Scientist: The target is Nex18 symbiotically induced protein, from Sphingomonadales: MPESAATAQAVEQAPAAPVSDLVTTAEAQGQFTVLTRAIEAAGMADQLKGGEYVTMFAPTDAAFAALPAGTVDELLKPENRAKLKTLLSNHLVPGYASSEFLAKQDNAVMDTLGGTKVTIDAAGGALTVSGAKVVTADVRASNGLILGIDKVLLPDAQASVGGKVPVGM

The starting nanobody, numbered sequentially like the target, is: QVQLVETGGGLVQAGGSLRLSCATSGFTLRNTWSGWYRQAPGKERELVASIFNARGTKYADSVKGRFTISRDNAKNTISLEMNSLKPDDTAVYYCNIILLTPELEENWGQGTQVTVSS

Predicted starting complex, target first:
């Protein structure tokens, strides 16, 4: 049954289609608890429960812990809701960008929902997204995909790709 | 309906130039993989150049420095500028788009003939 529907359907996929949205799926992983609190504090939970496919580059709780002390607490304050929403949107890419697909892309640049860009690097045998290593690959949700990363993607790192150390002129 | 239409092929002398264009319709080019392939008689289809979104370009070694892929999202077109053409570049050239869905939906054009005479 080489290219039959049963082969395409049965060989690669058990019938366990993902039933949970991105936020619920991230909560269930156990390592994205700061992220899911941030999503709720930014008022983004409903946006991420349905609609178009989105790939989430999800910082782990360890990634958040690597930020300077107090950073997470400050971001979660109600007066910082707009900043938090922008930061989180910089971790979201429209479309289904699996780790296997991304590993085939040399020097790819993807647009985020926050209006920033992320750079994909697979040259060293490890997949990175704007310098953050992918540490948990391809957790499927009903409306998207989660790639766990080991760093929070900060605007300065993404924004400074073209603004490197000044040339000595 | 998704459609890809290639134009710009033809007969050209060695050292000449051609510009291929792939007109797309039925979708937008945001966060898509786009490529130009070619197939010479008796050979397998090979990737010539690819572009992921607007900036992530890759080229086959045989065309580096001579070919340039580009994309215009406002015009829904993907282009291949081919310079310093050689007889070995003779082939049917195909436009290919991968939509970022869970199935990685591929879409192909019908092809355009490029013939480079010596």
């Amino acid at each position: 049954m080489p290219e039959s529907a049963a082969t395409a359907q049965a060989v690669e996929q058990a019938p366990a289609a993902p039933v949970s949205d991105l936020v619920t799926t991230a909560e269930a992983q156990g390592q994205f608890t700061v992220l899911t609190r941030a999503i709720e504090a930014a008022g983004m939970a409903d946006q991420l429960k349905g609609g178009e496919y989105v790939t989430m580059f999800a910082p782990t709780d360890a990634a958040f812990a690597a930020l300077p002390a107090g950073t997470v607490d400050e971001l979660l304050k109600p007066e910082n809701r707009a900043k938090l929403k922008t930061l989180l949107s910089n971790h979201l890419v429209p479309g289904y960008a699996s780790s296997e697909f991304l590993a085939k892309q040399d020097n790819a640049v993807m647009d985020t929902l926050g209006g920033t860009k992320v750079t994909i690097d697979a040259a060293g045998g490890a997949l990175t997204v704007s310098g953050a290593k992918v540490v948990t690959a391809d957790v499927r949700a009903s409306n998207g995909l989660i790639l766990g990363i080991d760093k929070v993607l900060l605007p300065d790192a993404q924004a400074s790709v073209g603004g490197k150390v000044p040339v000595g002129m | 309906q998704v459609q890809l239409v290639e134009t710009g092929g033809g007969l050209v002398q060695a050292g000449g130039s051609l510009r291929l264009s792939c007109a797309t319709s039925g979708f937008t080019l945001r966060n898509t993989w786009s490529g130009w392939y070619r197939q010479a008689p008796g050979k397998e289809r090979e990737l010539v150049a690819s572009i992921f979104n607007a900036r992530g370009t890759k080229y086959a070694d045989s065309v580096k420095g001579r070919f340039t892929i580009s994309r215009d999202n406002a015009k829904n077109t993907i282009s291949l500028e081919m310079n310093s053409l050689k007889p070995d570049d003779t082939a049917v050239y195909y436009c290919n788009i991968i939509l970022l869905t869970p199935e990685l939906e591929e879409n192909w054009g019908q092809g355009t003939q490029v013939t480079v005479s010596s």

Colleague: All structures and binding effects here are computed predictions rather than laboratory measurements.

Scientist: In the binder, p.Asn31Leu in CDR1 with p.Gly56Gln in CDR2: good idea or bad idea for binding?

Colleague: Bad idea; predicted binding drops. Asn31 rests against target Pro94 and Met110 and hydrogen-bonds to the Pro94 backbone, which leucine's side chain cannot do. Gly56 has no stable contact. The variant has no reliable pose, and neither mutation can be blamed alone. The starting design remains our template, the best so far.

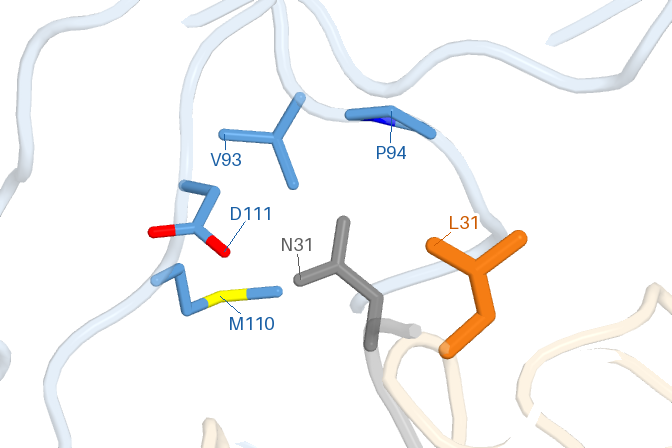
Binder p.Asn31Leu is overlaid on the earlier pose, old side chain gray and new orange, with target Val93, Pro94, Met110 and Asp111 in blue. Here and below, any dashes link polar atoms that lie close in one sampled model; the text counts only contacts that most of the models share.

Scientist: I need a binder at least as good as the template. Does p.Asn31Tyr clear that bar?

Colleague: Yes, it is predicted to surpass it, and becomes the template. Tyr31 gives up the hydrogen bond and lies against target Glu52 and Pro94. The pose shifts: binder Trp33 reaches target Gln105 and Ala108, and binder Phe52 reaches Pro94, while binder Asn53 loses its bond to the target's Val109 backbone. Broader packing may outweigh the lost bonds.

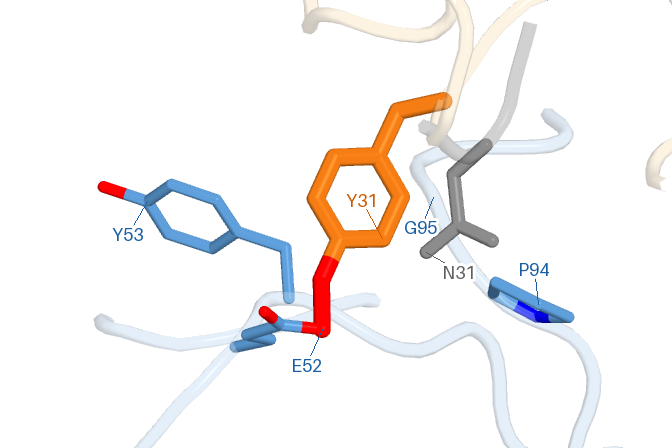
Binder p.Asn31Tyr is shown in the new pose beside target Glu52, Tyr53, Pro94 and Gly95.

Scientist: Is binding gained or reduced with p.Ile98Ala in CDR3?

Colleague: Greatly reduced, in the prediction. Ile98 packs against Phe101 on a target helix. The variant cannot be placed with confidence, but alanine is probably too short to keep that hydrophobic contact.

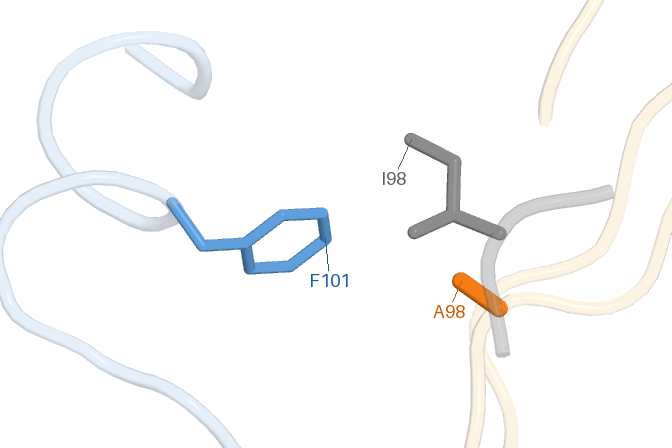
Binder p.Ile98Ala is shown beside target Phe101.

Scientist: And p.Leu100Phe, also in CDR3: good idea or bad?

Colleague: Bad; modelled binding drops sharply. Leu100 fits against target Gly95, Tyr96 and Phe101, and its backbone hydrogen-bonds to that of Tyr96. No dependable pose emerges with phenylalanine, whose rigid ring may be too bulky here.

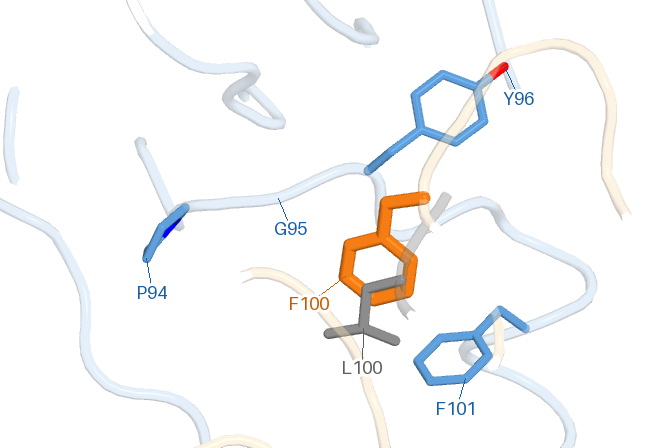
Binder p.Leu100Phe is shown among target Pro94, Gly95, Tyr96 and Phe101.

Scientist: Does p.Ile98Trp at least match the template?

Colleague: Yes, and it exceeds it in predicted binding, so it is carried forward. Trp98 keeps the contact with target Phe101 and adds Lys104. Binder Tyr31 also gains target Gly95, and binder Leu104 gains target Glu100. The broad indole plausibly covers more of the helix than isoleucine or alanine can.

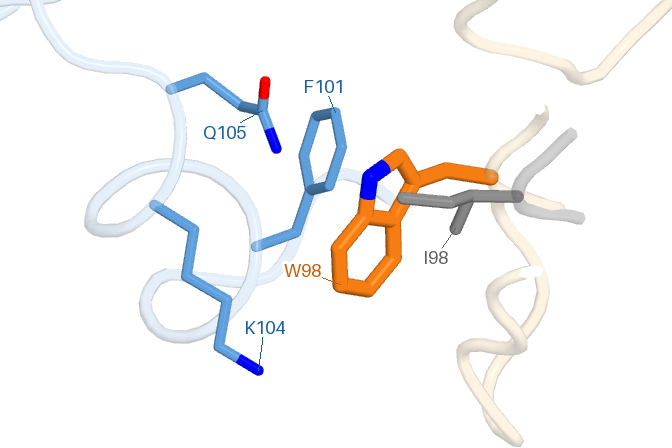
Binder p.Ile98Trp is shown with target Phe101, Lys104 and Gln105.

Scientist: Is binding gained or reduced with p.Gly56Asn?

Colleague: Predicted binding is much reduced. In this template, the Gly56 backbone hydrogen-bonds to Asp111 on a target strand. A side chain may disturb that close approach, though the variant's pose is too uncertain to tell.

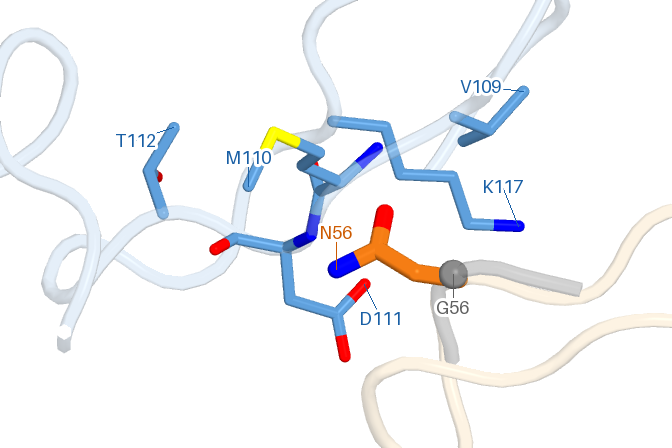
Binder p.Gly56Asn is overlaid on the earlier pose near target Val109, Asp111 and Lys117.

Scientist: Take p.Trp33Tyr in CDR1 with p.Ala54Asp in CDR2: good idea or bad?

Colleague: Good idea; computed affinity rises greatly, and both enter the template. Trp33 touches only target Phe101. Tyr33 keeps that contact, adds Ala108 and Met110, and hydrogen-bonds to the Val109 backbone. Binder residue 54 just grazes target Asp111 either way. Elsewhere, binder Lys58 gains target Val109, and binder Tyr31 leaves target Glu52. The contacts point to Tyr33, but this trial cannot separate the mutations.

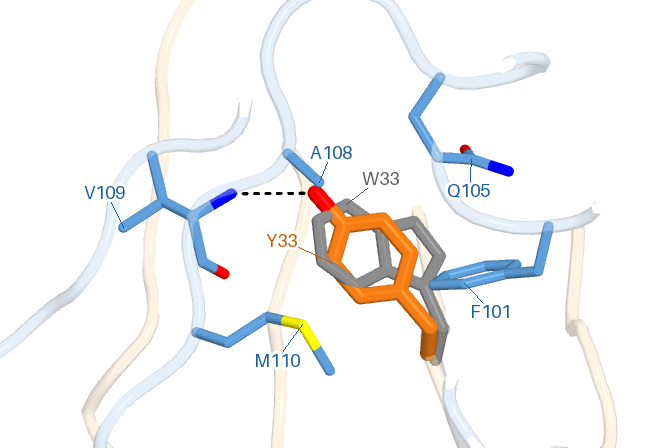
Binder p.Trp33Tyr is shown with target Phe101, Gln105, Ala108, Val109 and Met110.

Scientist: Does the reversal, p.Tyr33Trp, clear the bar this template sets?

Colleague: No, it is predicted to fall far short. Tryptophan touches target Phe101, Gln105 and Ala108, but loses Met110 and the Val109 bond. Binder Lys58 loses its bonds to the target backbone at Asp106 and Asn107, and binder Asn53 stops packing against target Asp111. Since Asp54 stays, this trial isolates the value of Tyr33.

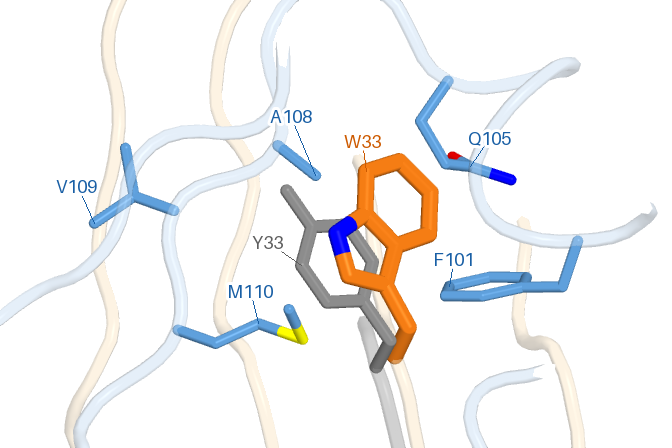
Binder p.Tyr33Trp is shown with target Phe101, Gln105, Ala108, Val109 and Met110.

Scientist: Is binding gained or reduced with p.Tyr33Asp?

Colleague: Heavily reduced, as modelled, with no trustworthy pose. Aspartate removes the ring that meets target Phe101, Ala108 and Met110, and burying a charge among those nonpolar residues would probably be costly.

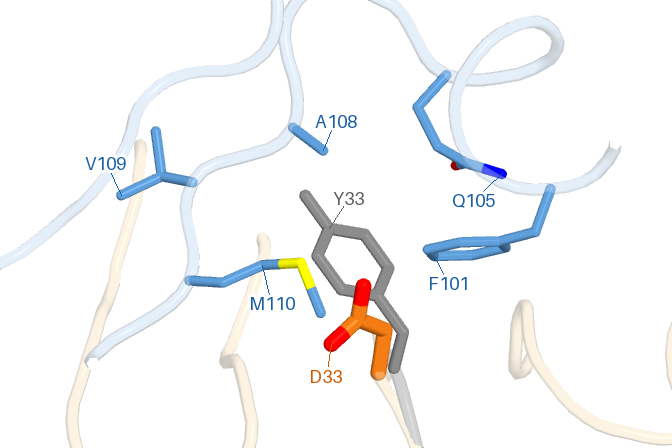
Binder p.Tyr33Asp is overlaid on the earlier pose near target Phe101, Ala108, Val109 and Met110.

Scientist: What about p.Tyr33Trp with p.Lys58Asn in CDR2: good idea or bad?

Colleague: Bad; expected binding falls steeply. Trp33 meets target Phe101 and Gln105, without tyrosine's hydrogen bond. Asn58 keeps lysine's contact with target Val109 and its bond to the Asn107 backbone, but loses the bond to Asp106. Binder Arg55 gains a salt bridge to target Asp111, yet the backbones of Arg55 and Gly56 lose their bonds to target Lys117 and Asp111. Tryptophan is already damaging alone, so the effect of Asn58 is unclear.

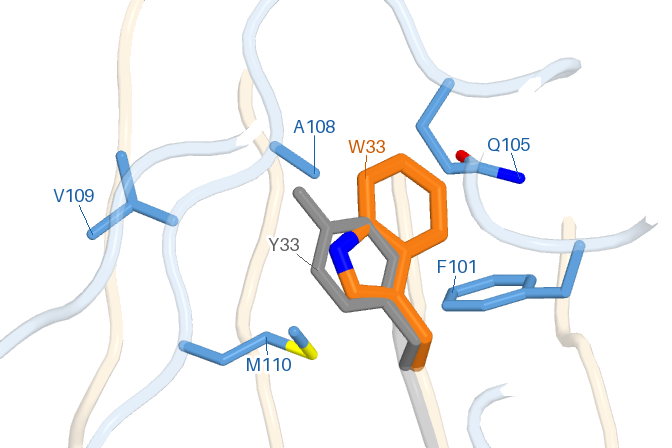
Binder p.Tyr33Trp is shown beside target Phe101, Gln105, Ala108, Val109 and Met110.

Scientist: Is p.Gly56Asn with p.Leu99Arg in CDR3 at least as good as the template?

Colleague: No, its predicted binding is far weaker. Asn56 replaces glycine's bond to target Asp111 with one to the Val109 backbone, and touches both residues. Binder Tyr33 loses target Met110, binder Asn53 loses its packing against Asp111, and binder Arg55 loses its bond to target Lys117. Binder residue 99 makes no lasting contact in either form, so contacts say nothing about its share.

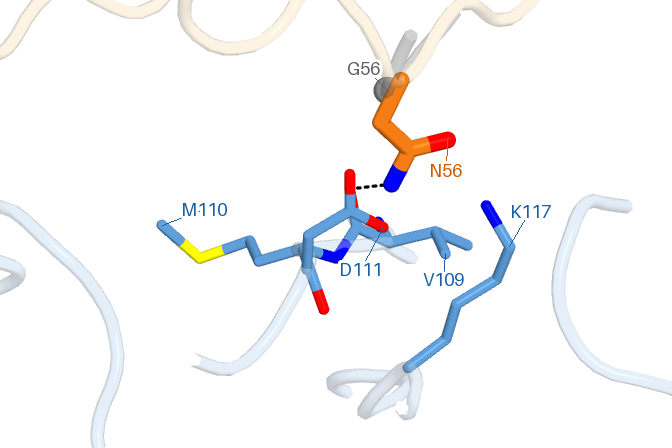
Binder p.Gly56Asn is shown in the new pose with target Val109, Met110, Asp111 and Lys117.

Scientist: Is binding gained or reduced with p.Asp54Tyr plus p.Pro102Val in CDR3?

Colleague: Strongly reduced, by prediction. Asp54 only brushes target Asp111, whereas Pro102 sits against target Tyr53 and Tyr96. Proline suits aromatic faces and stiffens loops, so its loss may matter, but with two mutations and no settled pose the cause stays open.

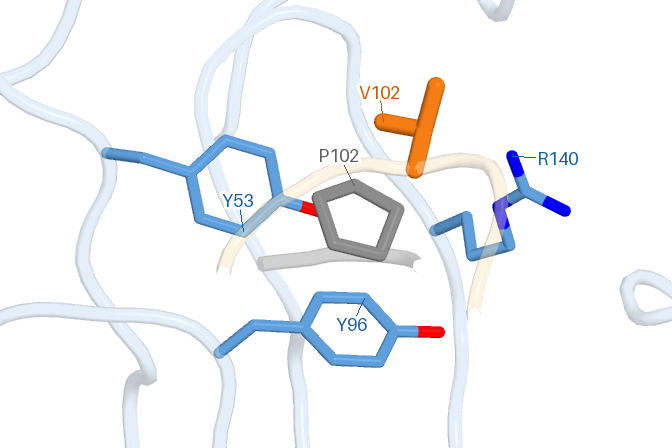
Binder p.Pro102Val is shown with target Tyr53, Tyr96 and Arg140.

Scientist: Now p.Gly56Asn alone, on the current template: good idea or bad?

Colleague: Bad; computed binding drops a long way. In place of glycine's backbone bond, Asn56 hydrogen-bonds to target Asp111 and Lys117 and touches Val109. However, binder Tyr31 loses its packing and hydrogen bond with target Tyr53, and binder Tyr33 trades target Met110 for Gln105. The local gains seem to cost CDR1 its fit.

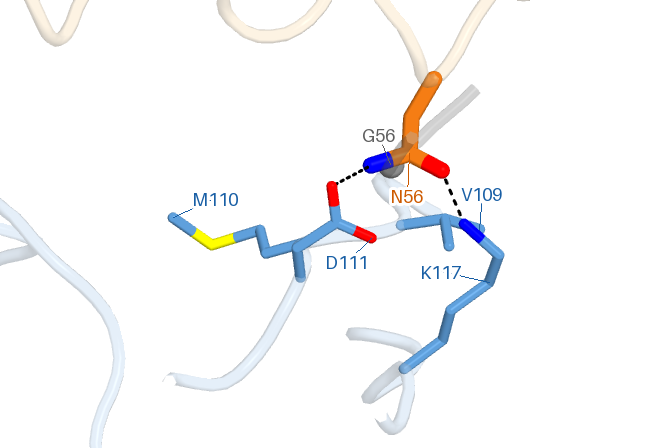
Binder p.Gly56Asn is shown beside target Val109, Met110, Asp111 and Lys117.

Scientist: Does p.Tyr33Leu measure up to the template?

Colleague: No, it falls well short in the prediction. Leucine touches target Phe101 and Gln105, but misses Ala108, Met110 and the Val109 bond. Binder Tyr31 also loses target Tyr53. Hydrophobicity alone appears insufficient: among the residues tried here, only tyrosine pairs a ring with a hydroxyl.

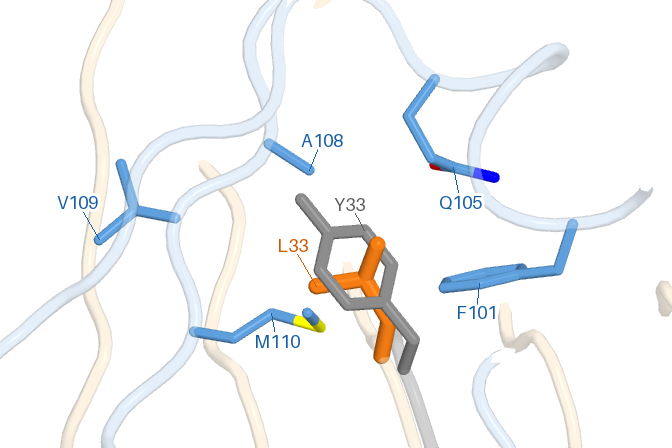
Binder p.Tyr33Leu is shown with target Phe101, Gln105, Ala108, Val109 and Met110.

Scientist: Is binding gained or reduced with p.Gly56Ser?

Colleague: Predicted binding is greatly reduced. No convincing pose shows what becomes of the backbone bond to target Asp111. That even serine fares poorly suggests this loop needs glycine's flexibility or its lack of a side chain.

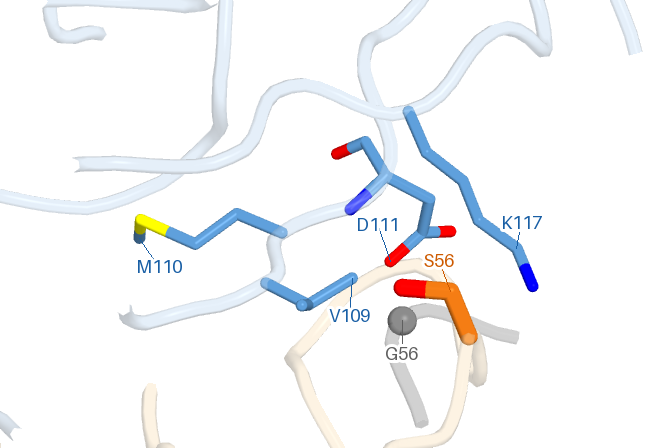
Binder p.Gly56Ser is overlaid on the earlier pose near target Val109, Met110, Asp111 and Lys117.

Scientist: Which design is best overall?

Colleague: The one carrying p.Asn31Tyr, p.Trp33Tyr, p.Ala54Asp and p.Ile98Trp. It is predicted to bind far better than the start, with a confidently modelled interface: QVQLVETGGGLVQAGGSLRLSCATSGFTLRYTYSGWYRQAPGKERELVASIFNDRGTKYADSVKGRFTISRDNAKNTISLEMNSLKPDDTAVYYCNIWLLTPELEENWGQGTQVTVSS

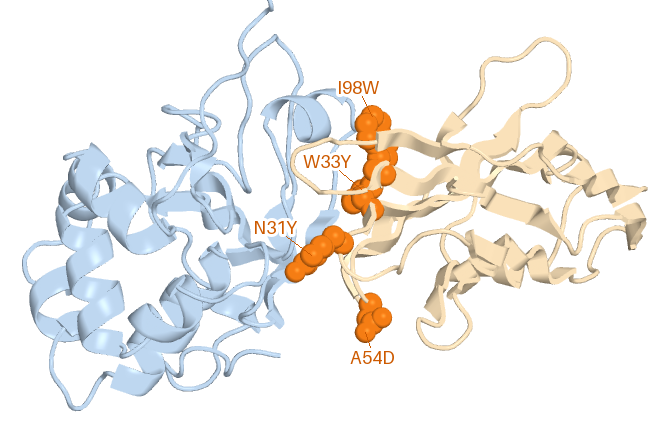
The final complex shows the target in pale blue and the binder in pale orange, with side chains that differ from the start as orange spheres.

Scientist: What does this target want from a binder?

Colleague: The predictions favor closely fitted packing around target Phe101. That means binder tyrosine at 33, which also bonds to the target's Val109 backbone, tryptophan at 98 along the helix, and leucine at 100. They favor tyrosine at 31 against target Tyr53, Pro94 and Gly95, and glycine at 56 beside target Asp111.

Other binder residues support the modelled interface but are not tested singly. Arg30 forms a salt bridge with target Glu52; Phe52, Pro102 and Leu104 supply nonpolar packing; and Asn53, Arg55 and Lys58 supply hydrogen bonds. Asp54 has no demonstrated benefit of its own.

The predictions argue against tryptophan, leucine or aspartate at binder position 33, alanine at 98, phenylalanine at 100, and adding a side chain at 56, even one that makes new hydrogen bonds.